The target is an anti-sigma factor antagonist from Actinoplanes.

Target sequence: MSEQYLSVSVEQVAPAVTVLTPIGEIDRDSSPALAEAAEPPLDADGCRLIVDLSGVTFCDSAGINLLFRLHRRVAARGGAVSVAGARGIVLQALTVINMSRMLSMHPTLDEAVREATA

Starting binder sequence: SIFEEFEEFPPLFKKMIEVIAKSEGVSPEDVEEVLEELFERGIKSRNPRNEIEEILRKHGLEPTEDLVDGIRFLARNFQNKDDLAEIIEFLQ

A model of the two together, with the target as the first chain:
């Protein structure tokens, strides 16, 4: 019930490049669904994980913390997490905390995929 | 006020208030007053949109979608102080 306001799809778009597409709201109760979806790609060395935020309408500090923790785990194995398509309050929040200092941010999924597959 | 009791309130949260207030054309003091009343009501709803709209109108503020979203975001971050502290550590 607590997860009914978030759905997450997963697509491997290239070798070692995976897109996670959450739709809805990311908070402490819903973020485990995003964390679970990320687990299979995290097993690969050099994994590039892209989180497409274009369908995310709300993200609190628990969601932001999850993005940081995923990045640290992936980076420890030689990969990276990037985010794409953030807008509204989500984009404003990521900008205020200077998320781009820690991980790549792209205006669109296409730009993120191009960087990850270059 | 609750903000006076928390004088060691993380600088990041105060920055969030200032950025959201400027973005919406309201004063940081207005945002703080709205947040204080929201907390005084003890609302536990995941999305207290109706309550936020009511409080904004009471304080003479237009409850635009962006301002309501901003207040909701700020209220959640105040409630999640441990998460905010972790973000600050990442930024150090």
């Amino acid at each position: 019930m607590s997860e009914q306001y978030l759905s997450v799809s997963v697509e491997q778009v290239a070798p070692a490049v995976t897109v996670l597409t959450p739709i809805g709201e990311i908070d402490r109760d819903s973020s485990p669904a995003l964390a679970e979806a990320a687990e299979p790609p995290l097993d690969a060395d050099g994994c590039r994980l892209i989180v497409d935020l274009s369908g995310v309408t709300f993200c609190d500090s628990a969601g932001i913390n999850l993005l940081f923790r995923l990045h640290r785990r992936v980076a420890a194995r030689g990969g990276a997490v990037s985010v794409a398509g953030a807008r509204g309050i989500v984009l404003q929040a990521l900008t205020v905390i200077n998320m781009s200092r820690m991980l790549s941010m792209h205006p669109t999924l296409d730009e993120a995929v191009r960087e990850a597959t270059a | 006020s609750i903000f006076e009791e928390f004088e060691e309130f993380p600088p990041l949260f105060k920055k969030m208030i200032e950025v959201i207030a400027k973005s919406e054309g309201v004063s940081p003091e207005d945002v703080e007053e709205v947040l204080e009343e929201l907390f005084e009501r003890g609302i536990k709803s995941r999305n207290p949109r109706n309550e936020i709209e009511e409080i904004l109108r009471k304080h003479g503020l237009e409850p635009t979608e962006d301002l309501v979203d901003g207040i909701r975001f700020l209220a959640r971050n105040f409630q999640n102080k441990d998460d905010l502290a972790e973000i600050i550590e990442f930024l150090q």

All structures and binding outcomes described here come from computation, and none has been measured.

## Mutant 1: R76Q

R76Q, in helix 5 of the binder, is predicted to be damaging relative to the parent sequence, the best design at each stage. R76 forms salt bridges with target D27 and D60. Glutamine hydrogen-bonds to D60 and lies against target F58, but it is neutral, and the loss of charge pairing on this acidic loop probably explains the result. R76 is retained.

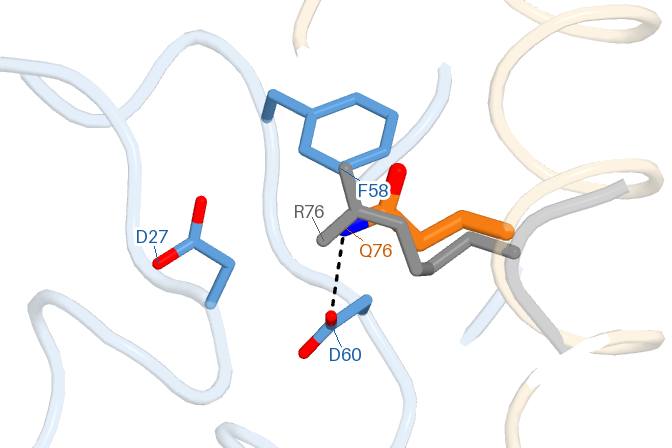
R76Q beside target D27, F58 and D60, with the old side chain in gray, the new one in orange and target residues in blue. These views use one predicted model apiece and draw its polar contacts as dashes; only those that persist from model to model count as bonds in the text.

## Mutant 2: M16F

The helix 2 substitution M16F is predicted to be advantageous. Methionine touches target V96, whereas phenylalanine also reaches A93 and I97, and binder I20 gains contact with target I89. The broad aromatic ring likely covers this nonpolar helical surface more fully. The mutant becomes the parent sequence.

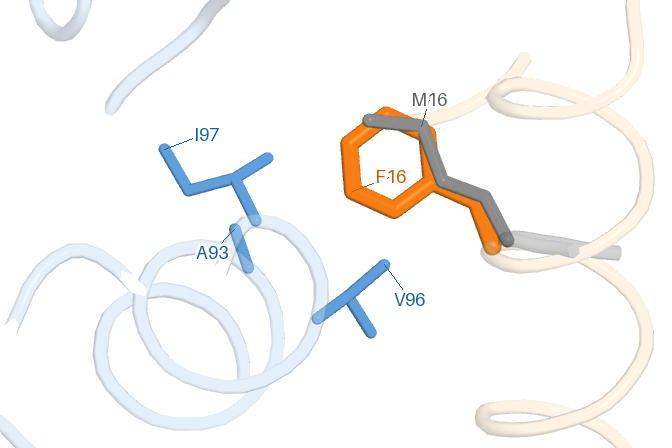
M16F with target A93, V96 and I97.

## Mutant 3: R76Q

With F16 in place, R76Q is again predicted to be damaging. Here the arginine pairs only with target D60. Glutamine replaces that salt bridge with a hydrogen bond and adds contact with target F58, apparently an insufficient exchange. The parent sequence is unchanged.

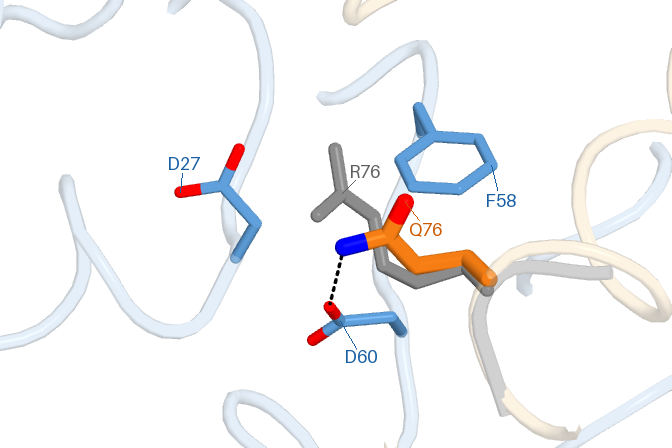
R76Q near target D27, F58 and D60.

## Mutant 4: R72H

R72H, in helix 5, is predicted to be severely damaging. R72 rests against target F58 and forms a salt bridge with target E25. Histidine, shorter and mostly uncharged, keeps only the F58 contact, which points to the salt bridge as the important loss. R72 stays.

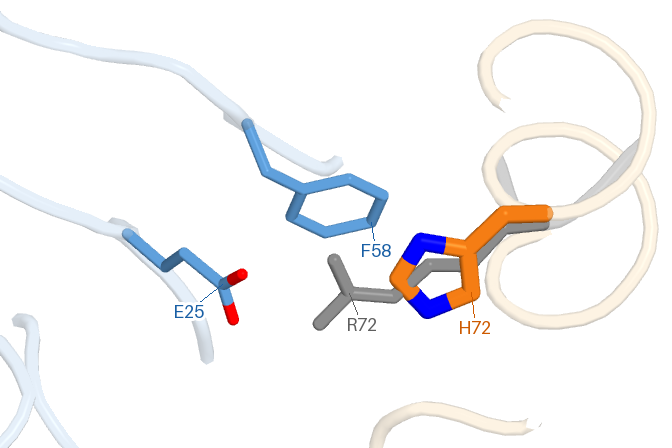
R72H with target E25 and F58.

## Mutant 5: R72L

Leucine at the same position, R72L, is also predicted to be highly damaging. It preserves the contact with target F58 but cannot pair with E25. Since neither an aromatic nor an aliphatic replacement suffices, the site appears to need arginine's reach and positive charge. The substitution is discarded.

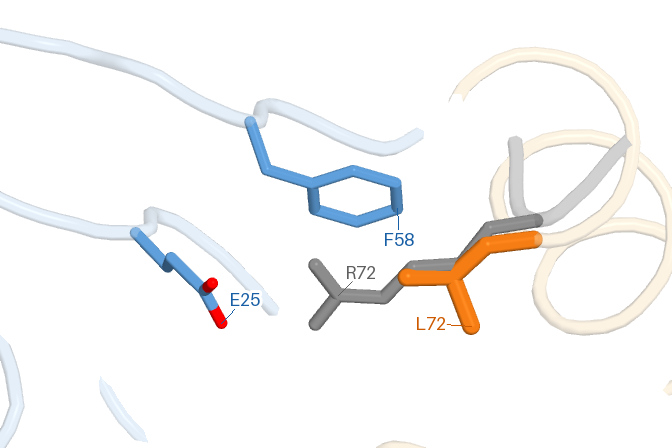
R72L with target E25 and F58.

## Mutant 6: D69L and L91I

Together, D69L in helix 5 and L91I in helix 6 are predicted to be advantageous. D69 holds a carboxylate against nonpolar target I89, while leucine lightly brushes target T57, F58 and I89. At binder position 91, contact shifts from target I97 to F68, and binder F73 also gains contact with F58. Removing a charge from a hydrophobic setting may help, but neither substitution is tested alone. Both enter the parent sequence.

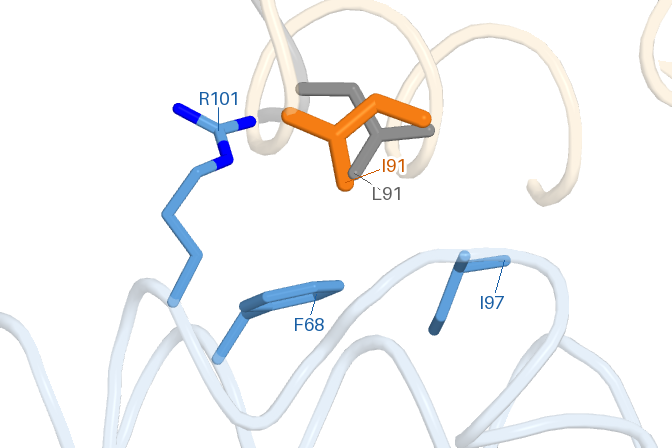
L91I with target F68, I97 and R101.

## Mutant 7: F6Y

F6Y is predicted to be tolerated, leaving binding about the same. Neither side chain at this helix 1 position makes lasting contact with the target, so the added hydroxyl has no evident partner there. It is not carried forward.

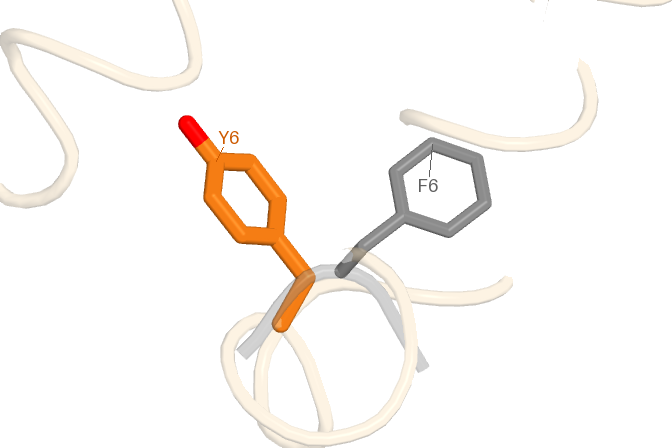
F6Y, with no target residue near enough to draw.

## Mutant 8: N77L

N77L, in helix 5, is predicted to be advantageous. Asparagine hydrogen-bonds to target S61, which leucine only grazes. Elsewhere, binder D83 gains a hydrogen bond to S61 and binder I87 meets target F68. Leucine's own contact explains little, so the benefit may come from these neighboring adjustments. L77 joins the parent sequence.

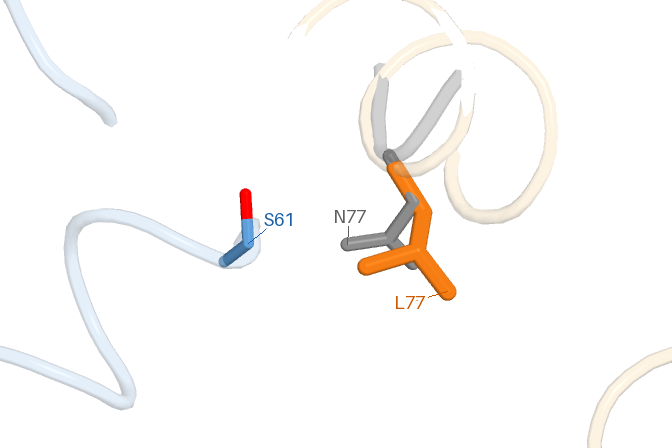
N77L beside target S61.

## Mutant 9: L77E

Introducing a charge with L77E is predicted to be damaging. Where leucine makes slight contact, glutamate hydrogen-bonds to both the side chain and backbone of target S61. However, binder F73, R76 and N80 lose contacts with target I64, D60 and R28, respectively, despite gains elsewhere. A carboxylate near acidic target D60 may cost more than its hydrogen bonds return. L77 is kept.

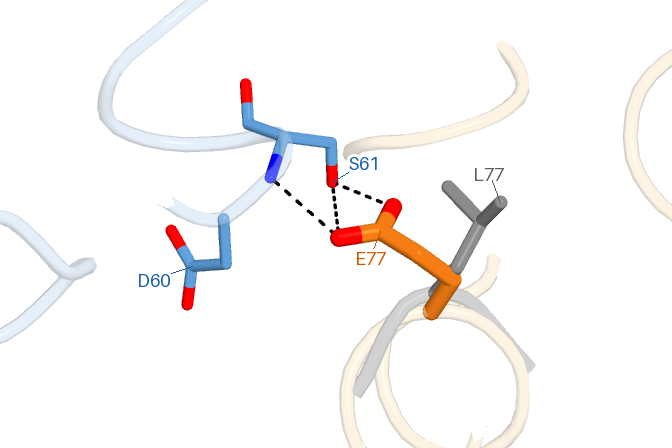
L77E with target D60 and S61.

## Mutant 10: F90N

In helix 6, F90N is predicted to be tolerated. The phenylalanine lies across target F68, R69 and R72. Asparagine still touches F68 and hydrogen-bonds to target N65 and R72, so polar contacts may compensate for the missing ring. With no clear gain, the parent sequence stands.

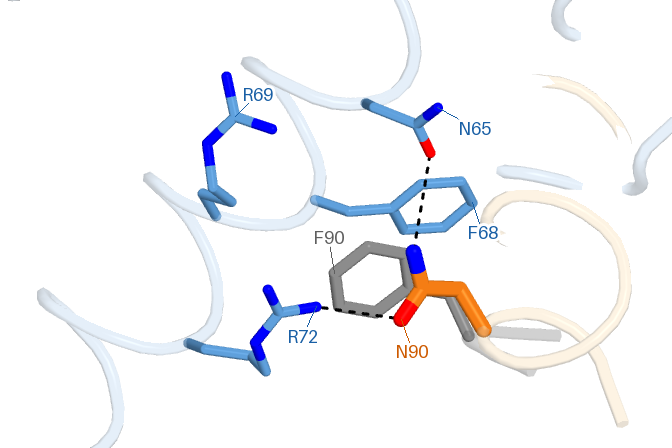
F90N with target N65, F68, R69 and R72.

## Mutant 11: Q79N

Q79N is predicted to be neutral. It shortens an amide side chain in helix 5 that has no persistent target contact before or after the substitution. Q79 remains.

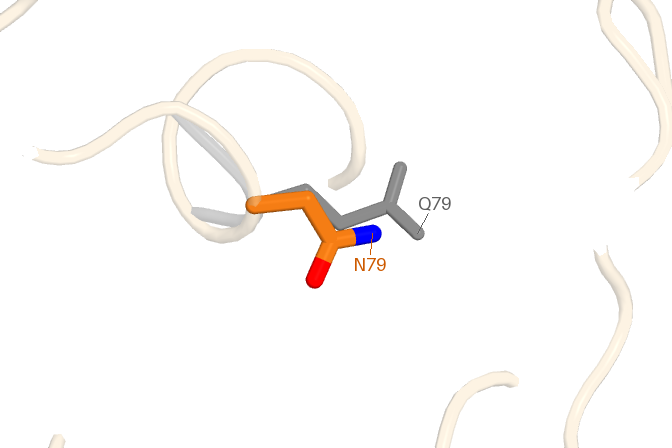
Q79N, with no target residue close enough to show.

## Mutant 12: V19A and R76Q

The combination of V19A and R76Q is predicted to be tolerated. In helix 2, valine contacts target Q92 and V96, while alanine makes only a backbone hydrogen bond to Q92, and binder K15 also loses V96. Q76 gives up the salt bridge with target D60 but hydrogen-bonds to D60 and S61. These bonds may offset the losses, although the pair does not separate the two effects. Neither substitution is adopted.

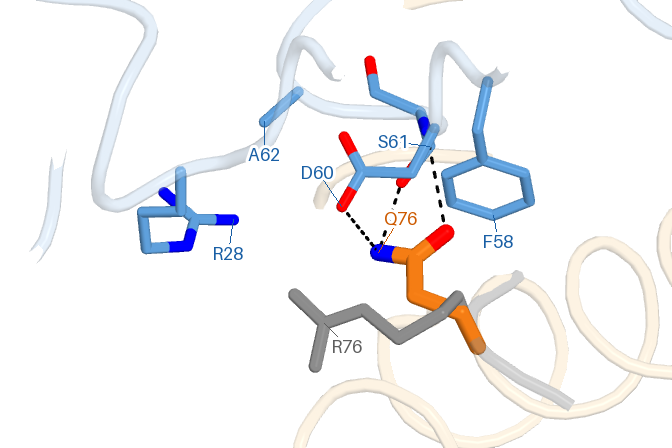
R76Q with target R28, F58, D60, S61 and A62.

## Mutant 13: V19A and N80R

V19A paired with the loop substitution N80R is likewise predicted to be tolerated. Alanine again trades valine's contacts for a backbone hydrogen bond to target Q92. N80 hydrogen-bonds to target R28, whereas arginine lies against it, bringing like charges together. The contacts do not explain why this has no apparent cost. The parent sequence is retained.

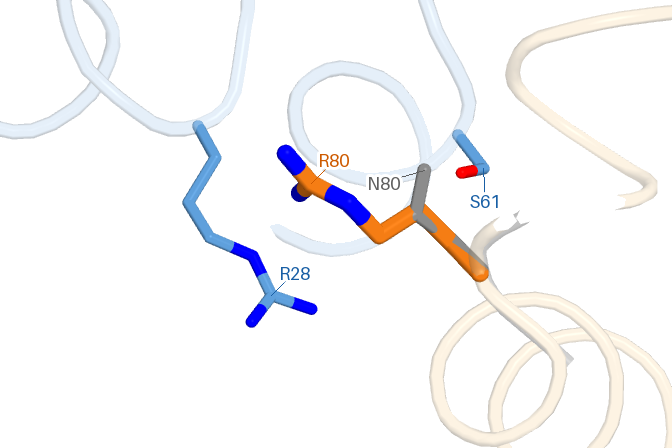
N80R with target R28 and S61.

## Mutant 14: E5G and F90N

E5G with F90N is predicted to be neutral. Position 5, in helix 1, has no stable target contact as either residue. N90 gives up the ring's contacts with target R69 and R72, but keeps F68 and hydrogen-bonds to N65. The result agrees with that of F90N alone, and neither substitution is kept.

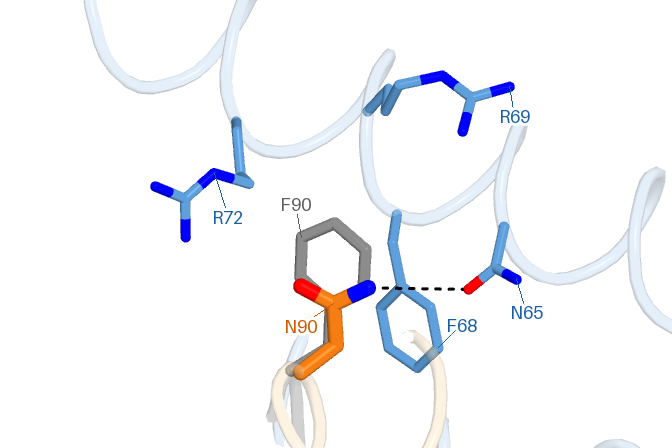
F90N near target N65, F68, R69 and R72.

## Mutant 15: R76Q

Alone in the current parent sequence, R76Q is predicted to be tolerated. The salt bridge with target D60 again becomes a hydrogen bond, but unlike in mutants 1 and 3, glutamine also bonds to the side chain and backbone of target S61. One possibility is that replacing binder N77 has freed S61 to act as a compensating partner. R76 stays, as there is no clear gain.

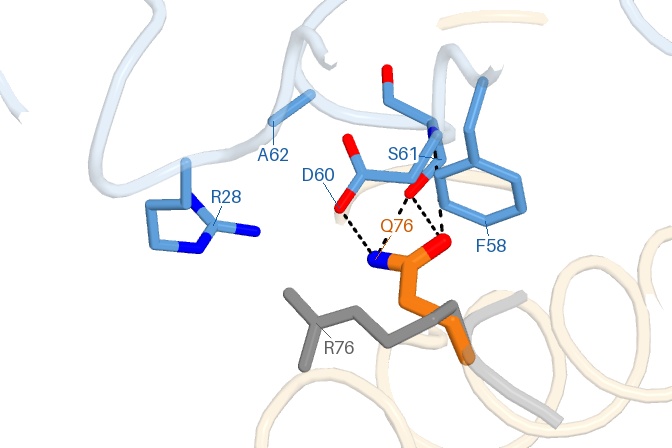
R76Q among target R28, F58, D60, S61 and A62.

## Mutant 16: L77E and F90L

L77E and F90L together are predicted to be strongly damaging. E77 again hydrogen-bonds to target S61, and binder D83 loses its own bond to that residue. L90 retains target F68 but loses R69 and R72, without the hydrogen bonding that asparagine offers. Binder F73 and I87 also lose target I64 and F68, respectively. L77E is unfavorable by itself, and F90L may add to the penalty, but it is not tested alone. Both are discarded.

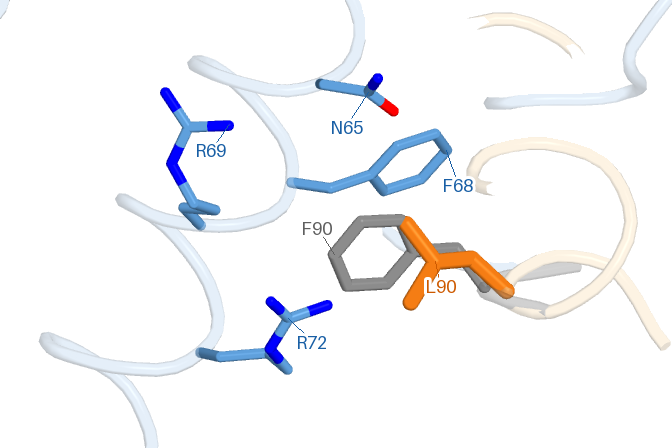
F90L with target N65, F68, R69 and R72.

## Mutant 17: I87L

The conservative helix 6 substitution I87L is predicted to be tolerated. Isoleucine contacts target S61, I64, F68 and I97. Leucine keeps F68 and I97 and makes a backbone hydrogen bond to N65, suggesting that either branched side chain can fill this largely hydrophobic site. The parent sequence keeps I87.

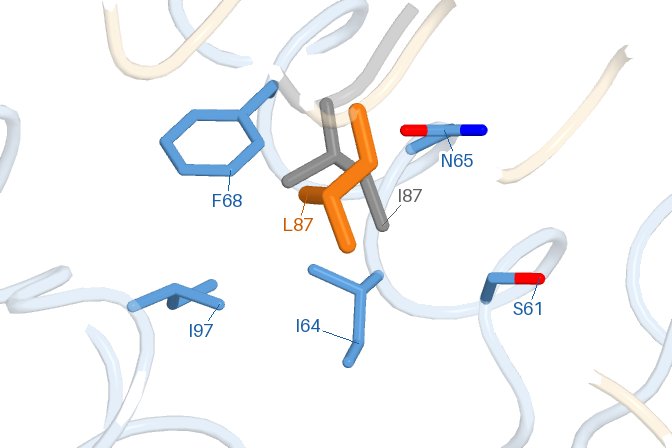
I87L with target S61, I64, N65, F68 and I97.

## Mutant 18: D83Y

D83Y, also in helix 6, is predicted to be tolerated. Aspartate forms a salt bridge with target R28 and hydrogen bonds with S61 and, through the backbone, N65. Tyrosine instead spreads over target R28, S61, A62 and N65, and this broader coverage plausibly balances the lost polar bonds. D83 is retained.

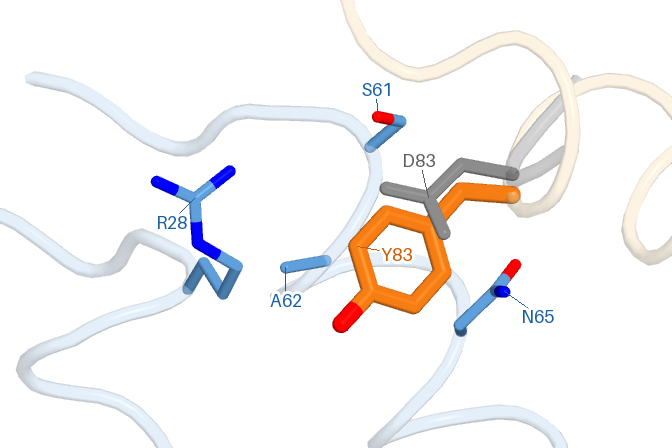
D83Y with target R28, S61, A62 and N65.

## Final design

The best design carries M16F, D69L, N77L and L91I. It is predicted to bind far better than the starting design, and its interface is modelled with confidence.

Final binder sequence: SIFEEFEEFPPLFKKFIEVIAKSEGVSPEDVEEVLEELFERGIKSRNPRNEIEEILRKHGLEPTEDLVLGIRFLARLFQNKDDLAEIIEFIQ

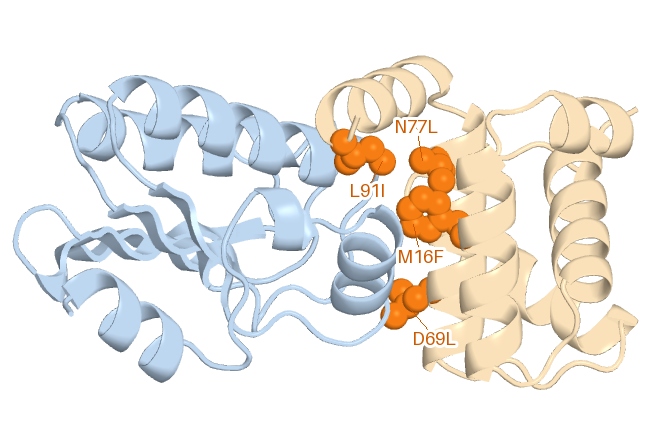
The final complex, with the target in pale blue, the binder in pale orange and side chains that differ from the start as orange spheres.

## What the target favors

The predictions favor hydrophobic coverage of the target's helices. Binder F16 spans target A93, V96 and I97, and is preferred over methionine. Binder F73 contacts target F58, I64, I89 and A93, although it is never varied, and position 87 accepts isoleucine or leucine against target F68 and I97. L69, beside target F58 and I89, and I91, beside F68, are favored as a pair.

The target's acidic loops favor positive partners. The clearest requirement is binder R72, paired with target E25. Binder R46, also never varied, pairs with target E25 and D27. Arginine is the safer choice at binder position 76, opposite target D60, because glutamine matches it only in the background where it also bonds to target S61.

Binder position 77 favors leucine over asparagine or glutamate, even though both polar residues hydrogen-bond to the target. Positions 83 and 90 are more permissive, accepting aspartate or tyrosine and phenylalanine or asparagine, respectively, while the substitutions tried at 5, 6 and 79 bring no benefit. Above all, the predictions argue against removing the positive charge at binder position 72 or placing a negative one at 77.